Target: acetolactate synthase small subunit, from an Acidobacteriota bacterium.

Scientist: These are the two chains, the second being the starting minibinder.
Target sequence: MLTILVVHVENHPGVLNRVASLFRRRGFNIESLAVGRTEKPGFSRMTIVVDTDEGGATRLEANLYKLVEVLQVDNLTSAAALCRDLAIIKVNLKPESRRELLELARDLGARVLRETSEYLMLEATETEDKIDSLVERLSGYGILEMARTGRVAMRY
Starting binder: SAREELFEFSIARLKRIFDLILAGELDAEQFFKVLEKLKRNFPELADEIEPAIREIRALFEKVKADSSEESRDEARAKAYEILEKLLEAFRRQ

Modelled complex:
């Protein structure tokens, strides 16, 4: 089962490494990790997706609180929460398929950032499932490059 | 401010740590480690934090002697009250 943890930390050197090492030492596999600054200077927010059960999530939370820099752990797994991945994708562009590709991007909620004679650059900010569907549909045209974040999550 | 945010996070952290200790997932020493750090970072509140340390230590001893759900609920309510008073004292600064 995928568990979603939001971890607020003091932004000190080495804090990310200490968090990641805890997951490794305890045998948890991080499925997704997104880290960024908060609206307050000196703090970072981590959205961590890990495959565990409810008991494992509670034990992980307790272990995270042992780290000096960890200020708050919030388990959003069963919460009403907004979740988003960002993907930027360069897709091979041929004249004969241009219209079809543009219509597909629009239908799947992707925004065209740039078009050249060789490729279309798309941006999508959506749920993981919708990004997966977009990638699957685009694969037939030839994906030249993709940059994809881990999930960002926030409780409603 | 970053300082205000740190204090507010610390209070919320302490509440959750208290709950995890009652659930048997953390030792009481983790609570006092965080609270002592709070005292070091906010020496202007030492007069409020030191009695809080003593009161909460007594709560842990009480729960150790009586581990009933009623005793744990009572201790949680009192600990939360103590921590809220610390937050109120900070906000008056």
């Amino acid at each position: 089962m995928l568990t979603i943890l939001v971890v607020h930390v003091e932004n000190h050197p080495g804090v990310l490494n200490r968090v990641a090492s805890l997951f490794r030492r305890r045998g948890f596999n991080i499925e997704s990790l997104a880290v960024g600054r908060t609206e307050k200077p000196g703090f970072s927010r981590m959205t961590i997706v890990v495959d565990t059960d409810e008991g494992g999530a509670t034990r992980l939370e307790a272990n995270l609180y042992k780290l000096v820099e960890v200020l708050q752990v919030d388990n959003l797994t069963s919460a009403a929460a907004l979740c988003r991945d960002l993907a930027i994708i360069k897709v091979n562009l041929k004249p004969e398929s241009r219209r079809e590709l543009l219509e597909l991007a629009r239908d799947l909620g992707a925004r065209v950032l740039r078009e050249t004679s060789e490729y279309l650059m798309l941006e999508a900010t959506e749920t993981e499932d919708k990004i997966d569907s977009l990638v699957e549909r685009l694969s037939g045209y030839g994906i030249l490059e993709m940059a994809r974040t881990g999930r960002v999550a926030m409780r409603y | 401010s970053a300082r205000e945010e740190l204090f507010e996070f610390s209070i919320a952290r302490l509440k959750r740590i208290f709950d995890l200790i009652l659930a048997g997932e953390l030792d009481a020493e983790q609570f006092f480690k965080v609270l002592e750090k709070l005292k070091r970072n906010f020496p202007e509140l030492a007069d409020e934090i030191e009695p809080a340390i003593r009161e909460i230590r007594a709560l842990f001893e009480k729960v150790k002697a009586d581990s009933s759900e009623e005793s744990r609920d009572e201790a949680r309510a009192k600990a939360y009250e103590i921590l809220e008073k610390l937050l109120e004292a900070f906000r008056r600064q």

Colleague: Nothing here was measured at the bench; the structures and every effect on binding are a model's predictions.

Scientist: If we introduced R13V and L20S together, should we expect the binder to improve?

Colleague: No, the prediction is a steep decline, so the starting design remains the parent. Both residues sit on the binder's helix 1. R13 hydrogen-bonds to the target's backbone at Y65, L67, V68 and V70 and lies against Y65 and L71, while L20 rests on target E61, A62 and Y65. With both changed, the model no longer settles on a reliable placement, so there are no new contacts to read. Valine can't make R13's side-chain hydrogen bonds and serine is small and polar where leucine was greasy, so either change could plausibly hurt. The pair can't say which matters more.

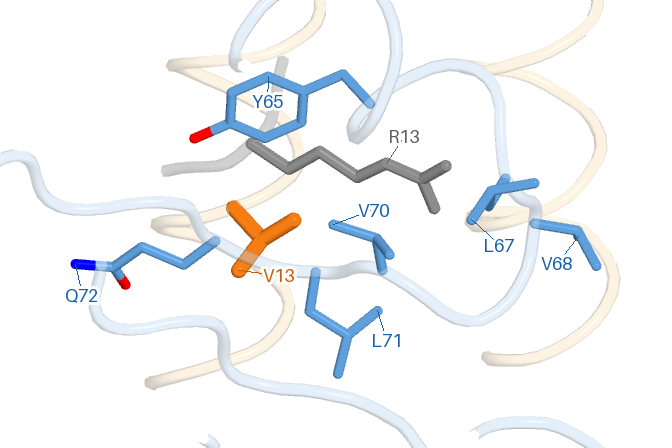
Close-up of R13V, with the old side chain in gray, the new one in orange and target residues Y65, L67, V68, V70, L71 and Q72 in blue. Throughout, dashed lines are the polar contacts of just the one model drawn; only those that persist from model to model count as bonds in the text.

Scientist: I'd be much obliged if you could tell me whether E5D plus K37Y improves the affinity of this binder for the target.

Colleague: Yes, predicted affinity improves, and both changes carry forward into a new parent. On helix 1, E5 lies against target K40 and F43; D5 keeps those contacts and adds a modelled salt bridge with K40. On helix 2, K37 has a salt bridge with the target's E10, which Y37 replaces with a hydrogen bond. Nearby, the binder's K33 now touches target V68. Keeping a negative charge beside K40 probably suits this spot, but the gain belongs to the pair until something separates them.

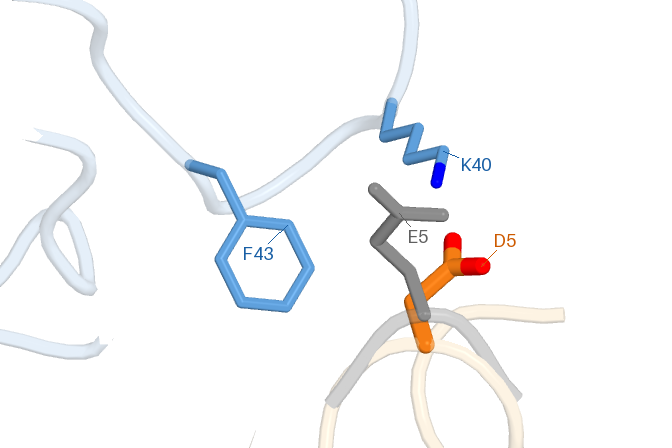
Close-up of E5D, with target residues K40 and F43.

Scientist: Does combining E25D with Q30K leave binding intact?

Colleague: No, it is predicted to impair binding, so the parent stays. E25, in the loop between helices 1 and 2, touches target T58, and D25 does the same. Q30, early in helix 2, lies against target K66. K30 still does, and it gains hydrogen bonds to the target's backbone at Y65 and K66. Elsewhere, L6 loses target L71, F9 loses Q72 and K33 loses V68. One likely problem is charge, since K30 puts a second positive group beside K66, though the two changes were made together.

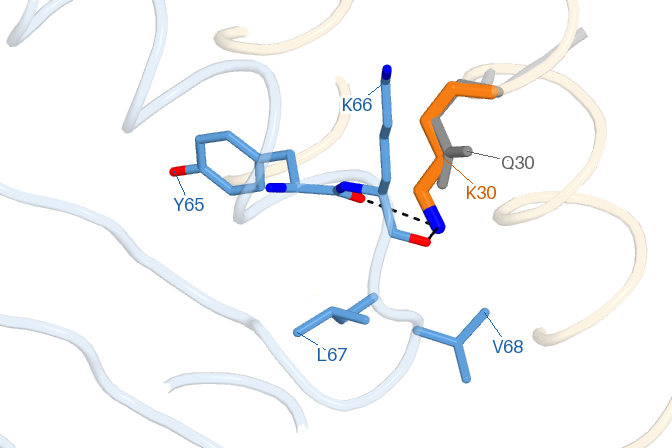
Close-up of Q30K, with target residues Y65, K66, L67 and V68.

Scientist: Assess whether the variant with D5N and L26F is likely to gain or lose affinity for the target.

Colleague: Likely to lose a great deal, by the model's estimate; neither change is kept. In the parent, D5 pairs with target K40 and also touches F43, while L26, in the loop after helix 1, rests on target A62 and K66. The variant has no dependable pose, so its contacts can't explain the drop. N5 gives up the negative charge facing K40 and F26 is bulkier than leucine. Either could contribute, and this variant doesn't separate them.

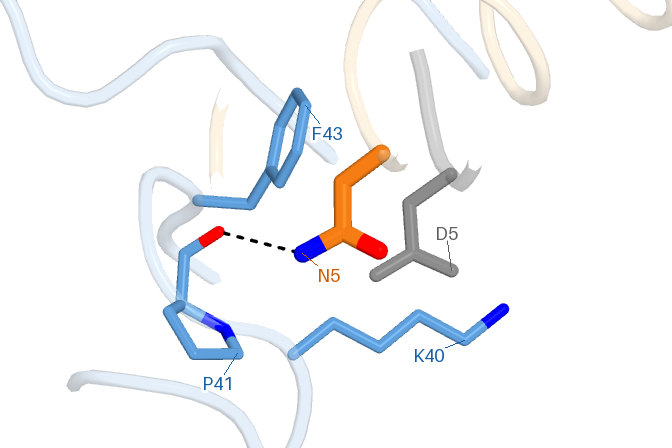
Close-up of D5N, with target residues K40, P41 and F43.

Scientist: Assuming a variant with R13L and L26F were built, would it beat the parent at binding the target?

Colleague: Probably not; it is predicted to fall far short, and the parent is unchanged. R13 now hydrogen-bonds to the target's backbone at V68 and V70 and lies along Y65 and L71. L26 has the same A62 and K66 contacts as before. Again the model finds no trustworthy placement. Leucine can cover a greasy surface but can't replace arginine's hydrogen bonds, which may be the trouble, yet F26 is a suspect here too.

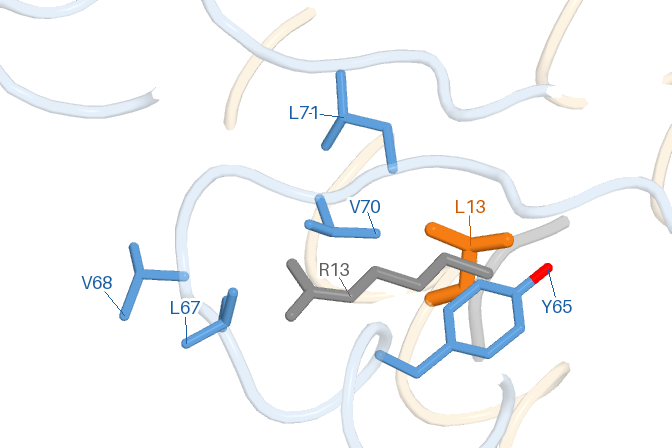
Close-up of R13L, with target residues Y65, L67, V68, V70 and L71.

Scientist: Would L6Q with L20F make the binder better?

Colleague: Probably not; it looks much worse, and the parent holds. Both positions are on helix 1. L6 touches target E10 and L71, and L20 covers E61, A62 and Y65. The variant's pose is too uncertain to interpret. Q6 puts a polar group where leucine meets L71, a plausible cost, while F20 stays greasy but is larger. L20F needs a test by itself.

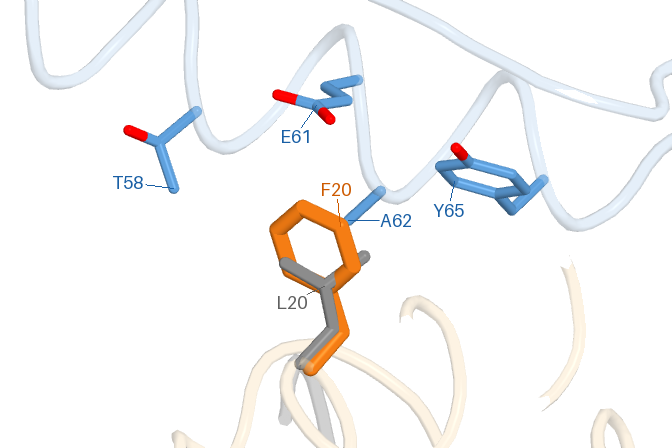
Close-up of L20F, with target residues T58, E61, A62 and Y65.

Scientist: If we introduced A2Y and Q30D, should we expect the binder to improve?

Colleague: Yes, improvement is expected, and both join E5D and K37Y in the new parent. A2, near the start of helix 1, only grazes target P41 and F43. Y2 reaches further, with a hydrogen bond to E10 and contacts with G42 and F43. On helix 2, D30 still lies against target K66, as Q30 did. The larger aromatic side chain plausibly helps at position 2, and a negative charge should suit K66 better than a neutral one. How much each adds is unresolved.

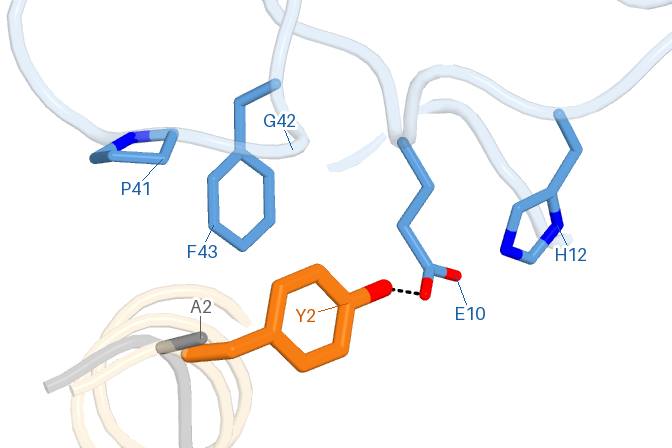
Close-up of A2Y, with target residues E10, H12, P41, G42 and F43.

Scientist: I'd be much obliged if you could tell me whether L20F, now by itself, improves the affinity of this binder for the target.

Colleague: No, predicted affinity is steady, so L20 stays in the parent. F20 touches the same three target residues as leucine: E61, A62 and Y65. Both side chains are greasy, and the surface seems to accept either. That shifts suspicion for the earlier failed pair towards L6Q, with the caution that the parent has changed since.

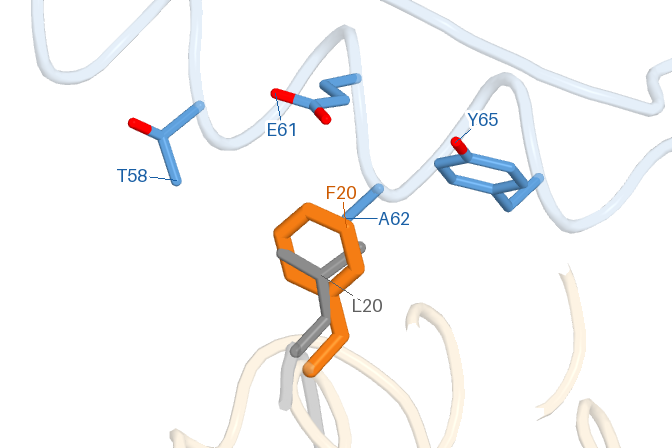
Close-up of L20F on the current parent, with target residues T58, E61, A62 and Y65.

Scientist: Does pairing D5S with L6A leave binding intact?

Colleague: No, it is predicted to impair binding badly, and the parent keeps D5 and L6. S5 still touches target F43 but loses K40. A6 loses both E10 and L71, leaving only a faint contact with F43. On helix 2, D30 comes away from target K66 and K33 from V68. Losing a charge and a good deal of greasy bulk side by side probably weakens this end of helix 1, though the two losses can't be weighed separately.

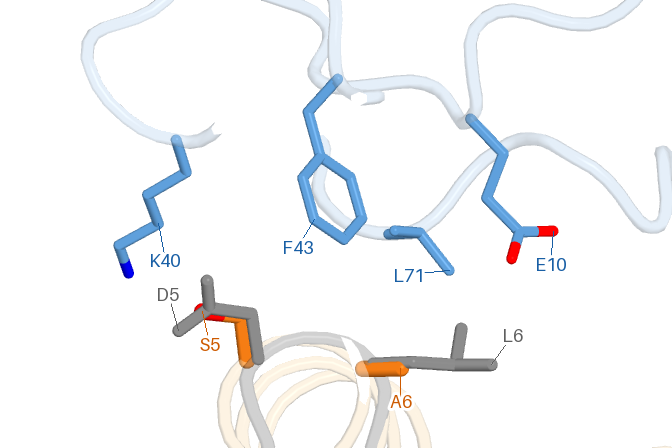
Close-up of D5S and L6A, with target residues E10, K40, F43 and L71.

Scientist: Assess whether the E25N variant is likely to gain or lose affinity for the target.

Colleague: Likely neither; the model has affinity holding, and E25 remains. In the loop after helix 1, E25 rests against target T58, whereas N25 makes only faint contact with T58 and A62. Weakening that contact costs nothing noticeable, so this loop position probably contributes little.

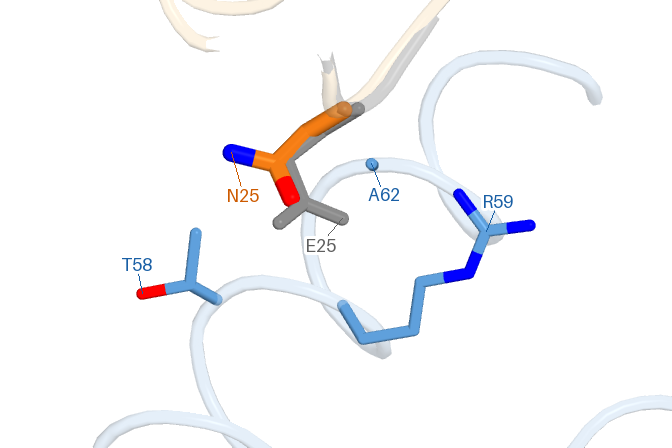
Close-up of E25N, with target residues T58, R59 and A62.

Scientist: Assuming the variant with R13L alone were built, would it beat the parent at binding the target?

Colleague: Probably not; it is predicted to be far weaker, so R13 stays. Arginine here touches target Y65, V68 and L71 and hydrogen-bonds to the backbone at V68 and V70. With leucine the model again has no reliable pose. This time no second change shares the blame. The likeliest reason is that a purely greasy side chain can't make those hydrogen bonds.

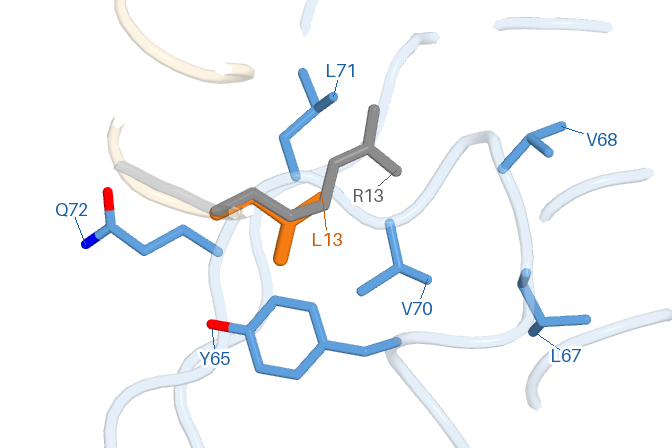
R13L laid onto the earlier design's pose, with target residues Y65, L67, V68, V70, L71 and Q72.

Scientist: Would L26F, also alone this time, make the binder better?

Colleague: Probably not; it looks worse, though the predicted loss is less severe than for R13L. The parent keeps L26. F26 holds on to target A62 and K66 and even adds Y65. Meanwhile, helix 2 loses ground: D30 no longer touches K66, and K33 loses its hydrogen bond to the K66 backbone and its contact with V68. The bulkier ring may disturb how helix 2 sits, so a gain at one residue can be outweighed nearby.

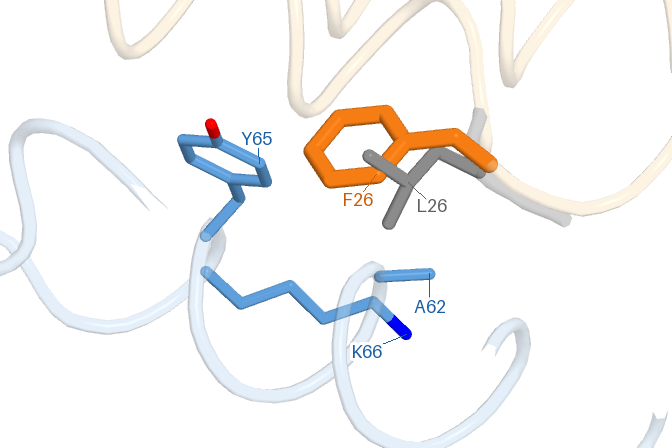
Close-up of L26F, with target residues A62, Y65 and K66.

Scientist: If we introduced E70K, should we expect the binder to improve?

Colleague: No, expect no meaningful change in the model's terms, and E70 stays. This residue is on helix 4 and has no steady contact with the target, either as glutamate or as lysine. Even a full reversal of charge seems to matter little this far from the interface.

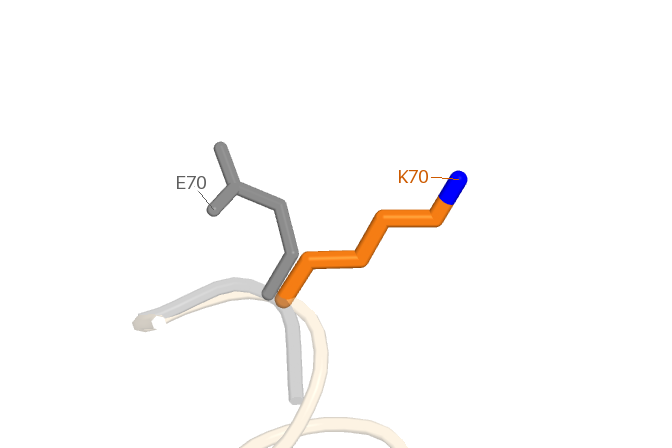
Close-up of E70K, where no target residue is close enough to be drawn.

Scientist: I'd be much obliged if you could tell me whether F9L together with E25D improves the affinity of this binder for the target.

Colleague: No, affinity is predicted to be steady, and neither change is adopted. F9, on helix 1, touches target H8, F43, L71 and Q72; L9 keeps only F43 and L71. D25 makes faint contact with T58 and A62, and L20 loses A62. Despite the thinner contacts, the prediction doesn't move, and the contacts don't explain why. Perhaps a greasy side chain against F43 and L71 is enough at position 9.

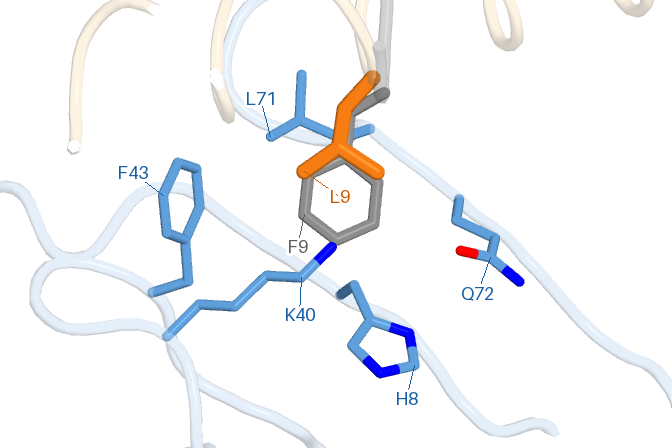
Close-up of F9L, with target residues H8, K40, F43, L71 and Q72.

Scientist: Does R13Q leave binding intact?

Colleague: Yes, and it is predicted to improve it, so Q13 enters the parent. Glutamine keeps the hydrogen bonds to the target's backbone at V68 and V70 and the contacts with Y65 and L71, giving up only V68's side of the packing. Elsewhere, L6 gains F43, D30 forms a salt bridge with K66, and F9 loses Q72. Set beside the failures of leucine and valine, this suggests that position 13 needs a polar side chain able to hydrogen-bond, but not a positive charge.

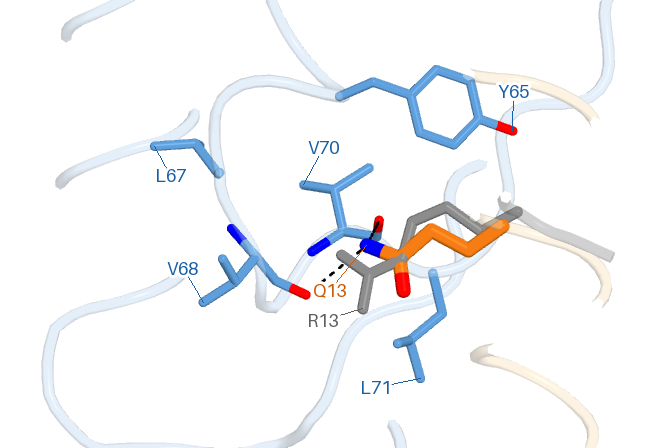
Close-up of R13Q, with target residues Y65, L67, V68, V70 and L71.

Scientist: Assess whether the L6W variant is likely to gain or lose affinity for the target.

Colleague: Likely to lose affinity, according to the model, so L6 stays. Leucine touches target E10, F43 and L71. W6 gains a hydrogen bond to E10 but loses F43 and L71, and the binder's Y2 loses its own hydrogen bond to E10. Tryptophan is probably too large to settle where leucine does, and it seems to take over E10 at Y2's expense.

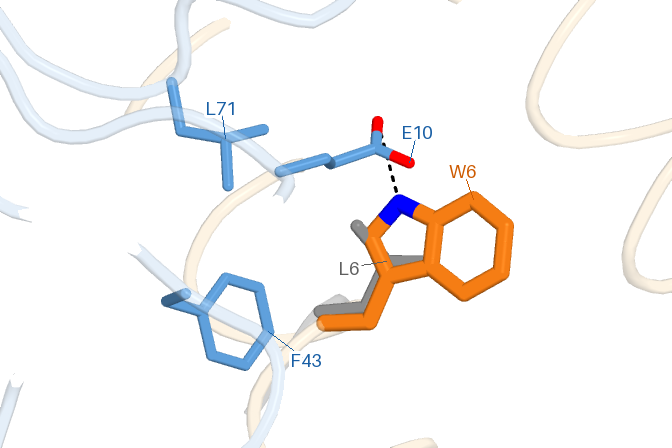
Close-up of L6W, with target residues E10, F43 and L71.

Scientist: Assuming the Y37K variant were built, would it beat the parent at binding the target?

Colleague: Probably not; they'd be even by this prediction, and Y37 is retained. Tyrosine hydrogen-bonds to target E10 and touches V68. K37, the starting residue, swaps that for a salt bridge with E10 and a hydrogen bond to the V68 backbone, while K33 gains K66 and V34 gains V68. Both side chains can satisfy a negative E10. It also hints that E5D did much of the work when it arrived with K37Y, though the parent has changed since then.

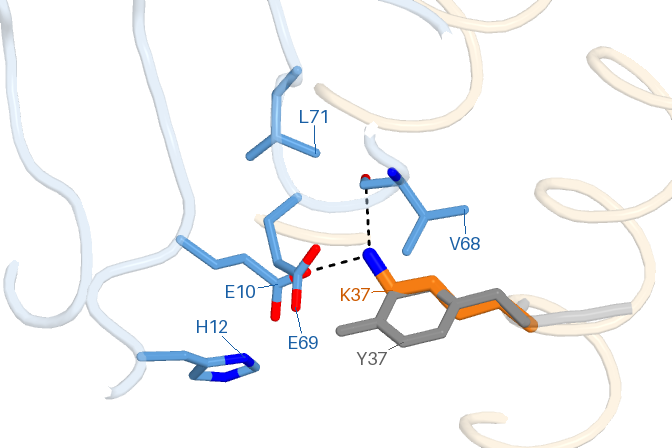
Close-up of Y37K, with target residues E10, H12, V68, E69 and L71.

Scientist: Which design stands at the end?

Colleague: The parent carrying A2Y, E5D, R13Q, Q30D and K37Y, which is predicted to bind far better than the starting design.
Final binder: SYREDLFEFSIAQLKRIFDLILAGELDAEDFFKVLEYLKRNFPELADEIEPAIREIRALFEKVKADSSEESRDEARAKAYEILEKLLEAFRRQ

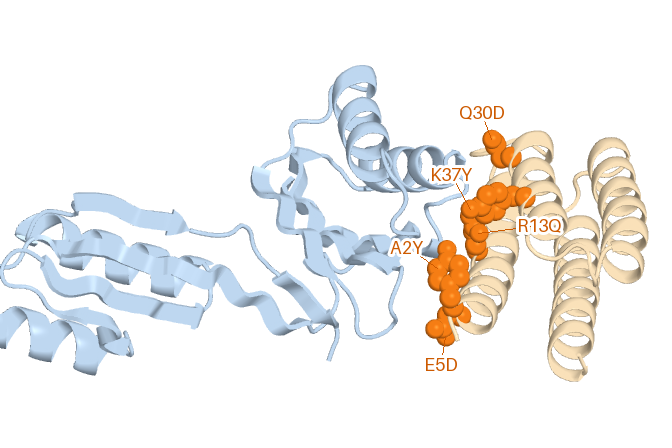
The whole final complex, with the target in pale blue, the binder in pale orange and the side chains that differ from the start as orange spheres.

Scientist: So what does this target want from a binder?

Colleague: The predictions favor a helix 1 that is greasy in some places and polar in others. Position 13 matters most clearly: it wants a polar side chain that hydrogen-bonds to the target's backbone at V68 and V70, with glutamine ahead of arginine and leucine failing outright. Position 6 favors leucine, since tryptophan is worse and the pairs containing alanine or glutamine fail. Positions 9 and 20 appear to need something greasy, and phenylalanine or leucine seems to serve at either.

Charge should answer charge. An acid at position 5 suits target K40, and aspartate at 30 suits K66, where lysine is best avoided, though those changes were only tried in pairs. Tyrosine at 2 probably helps by reaching E10 and F43, with the same caveat. At 37, tyrosine and lysine both suit E10. In the loop, keep leucine at 26 rather than phenylalanine. Positions 25 and 70 look tolerant, so they are poor places to seek affinity.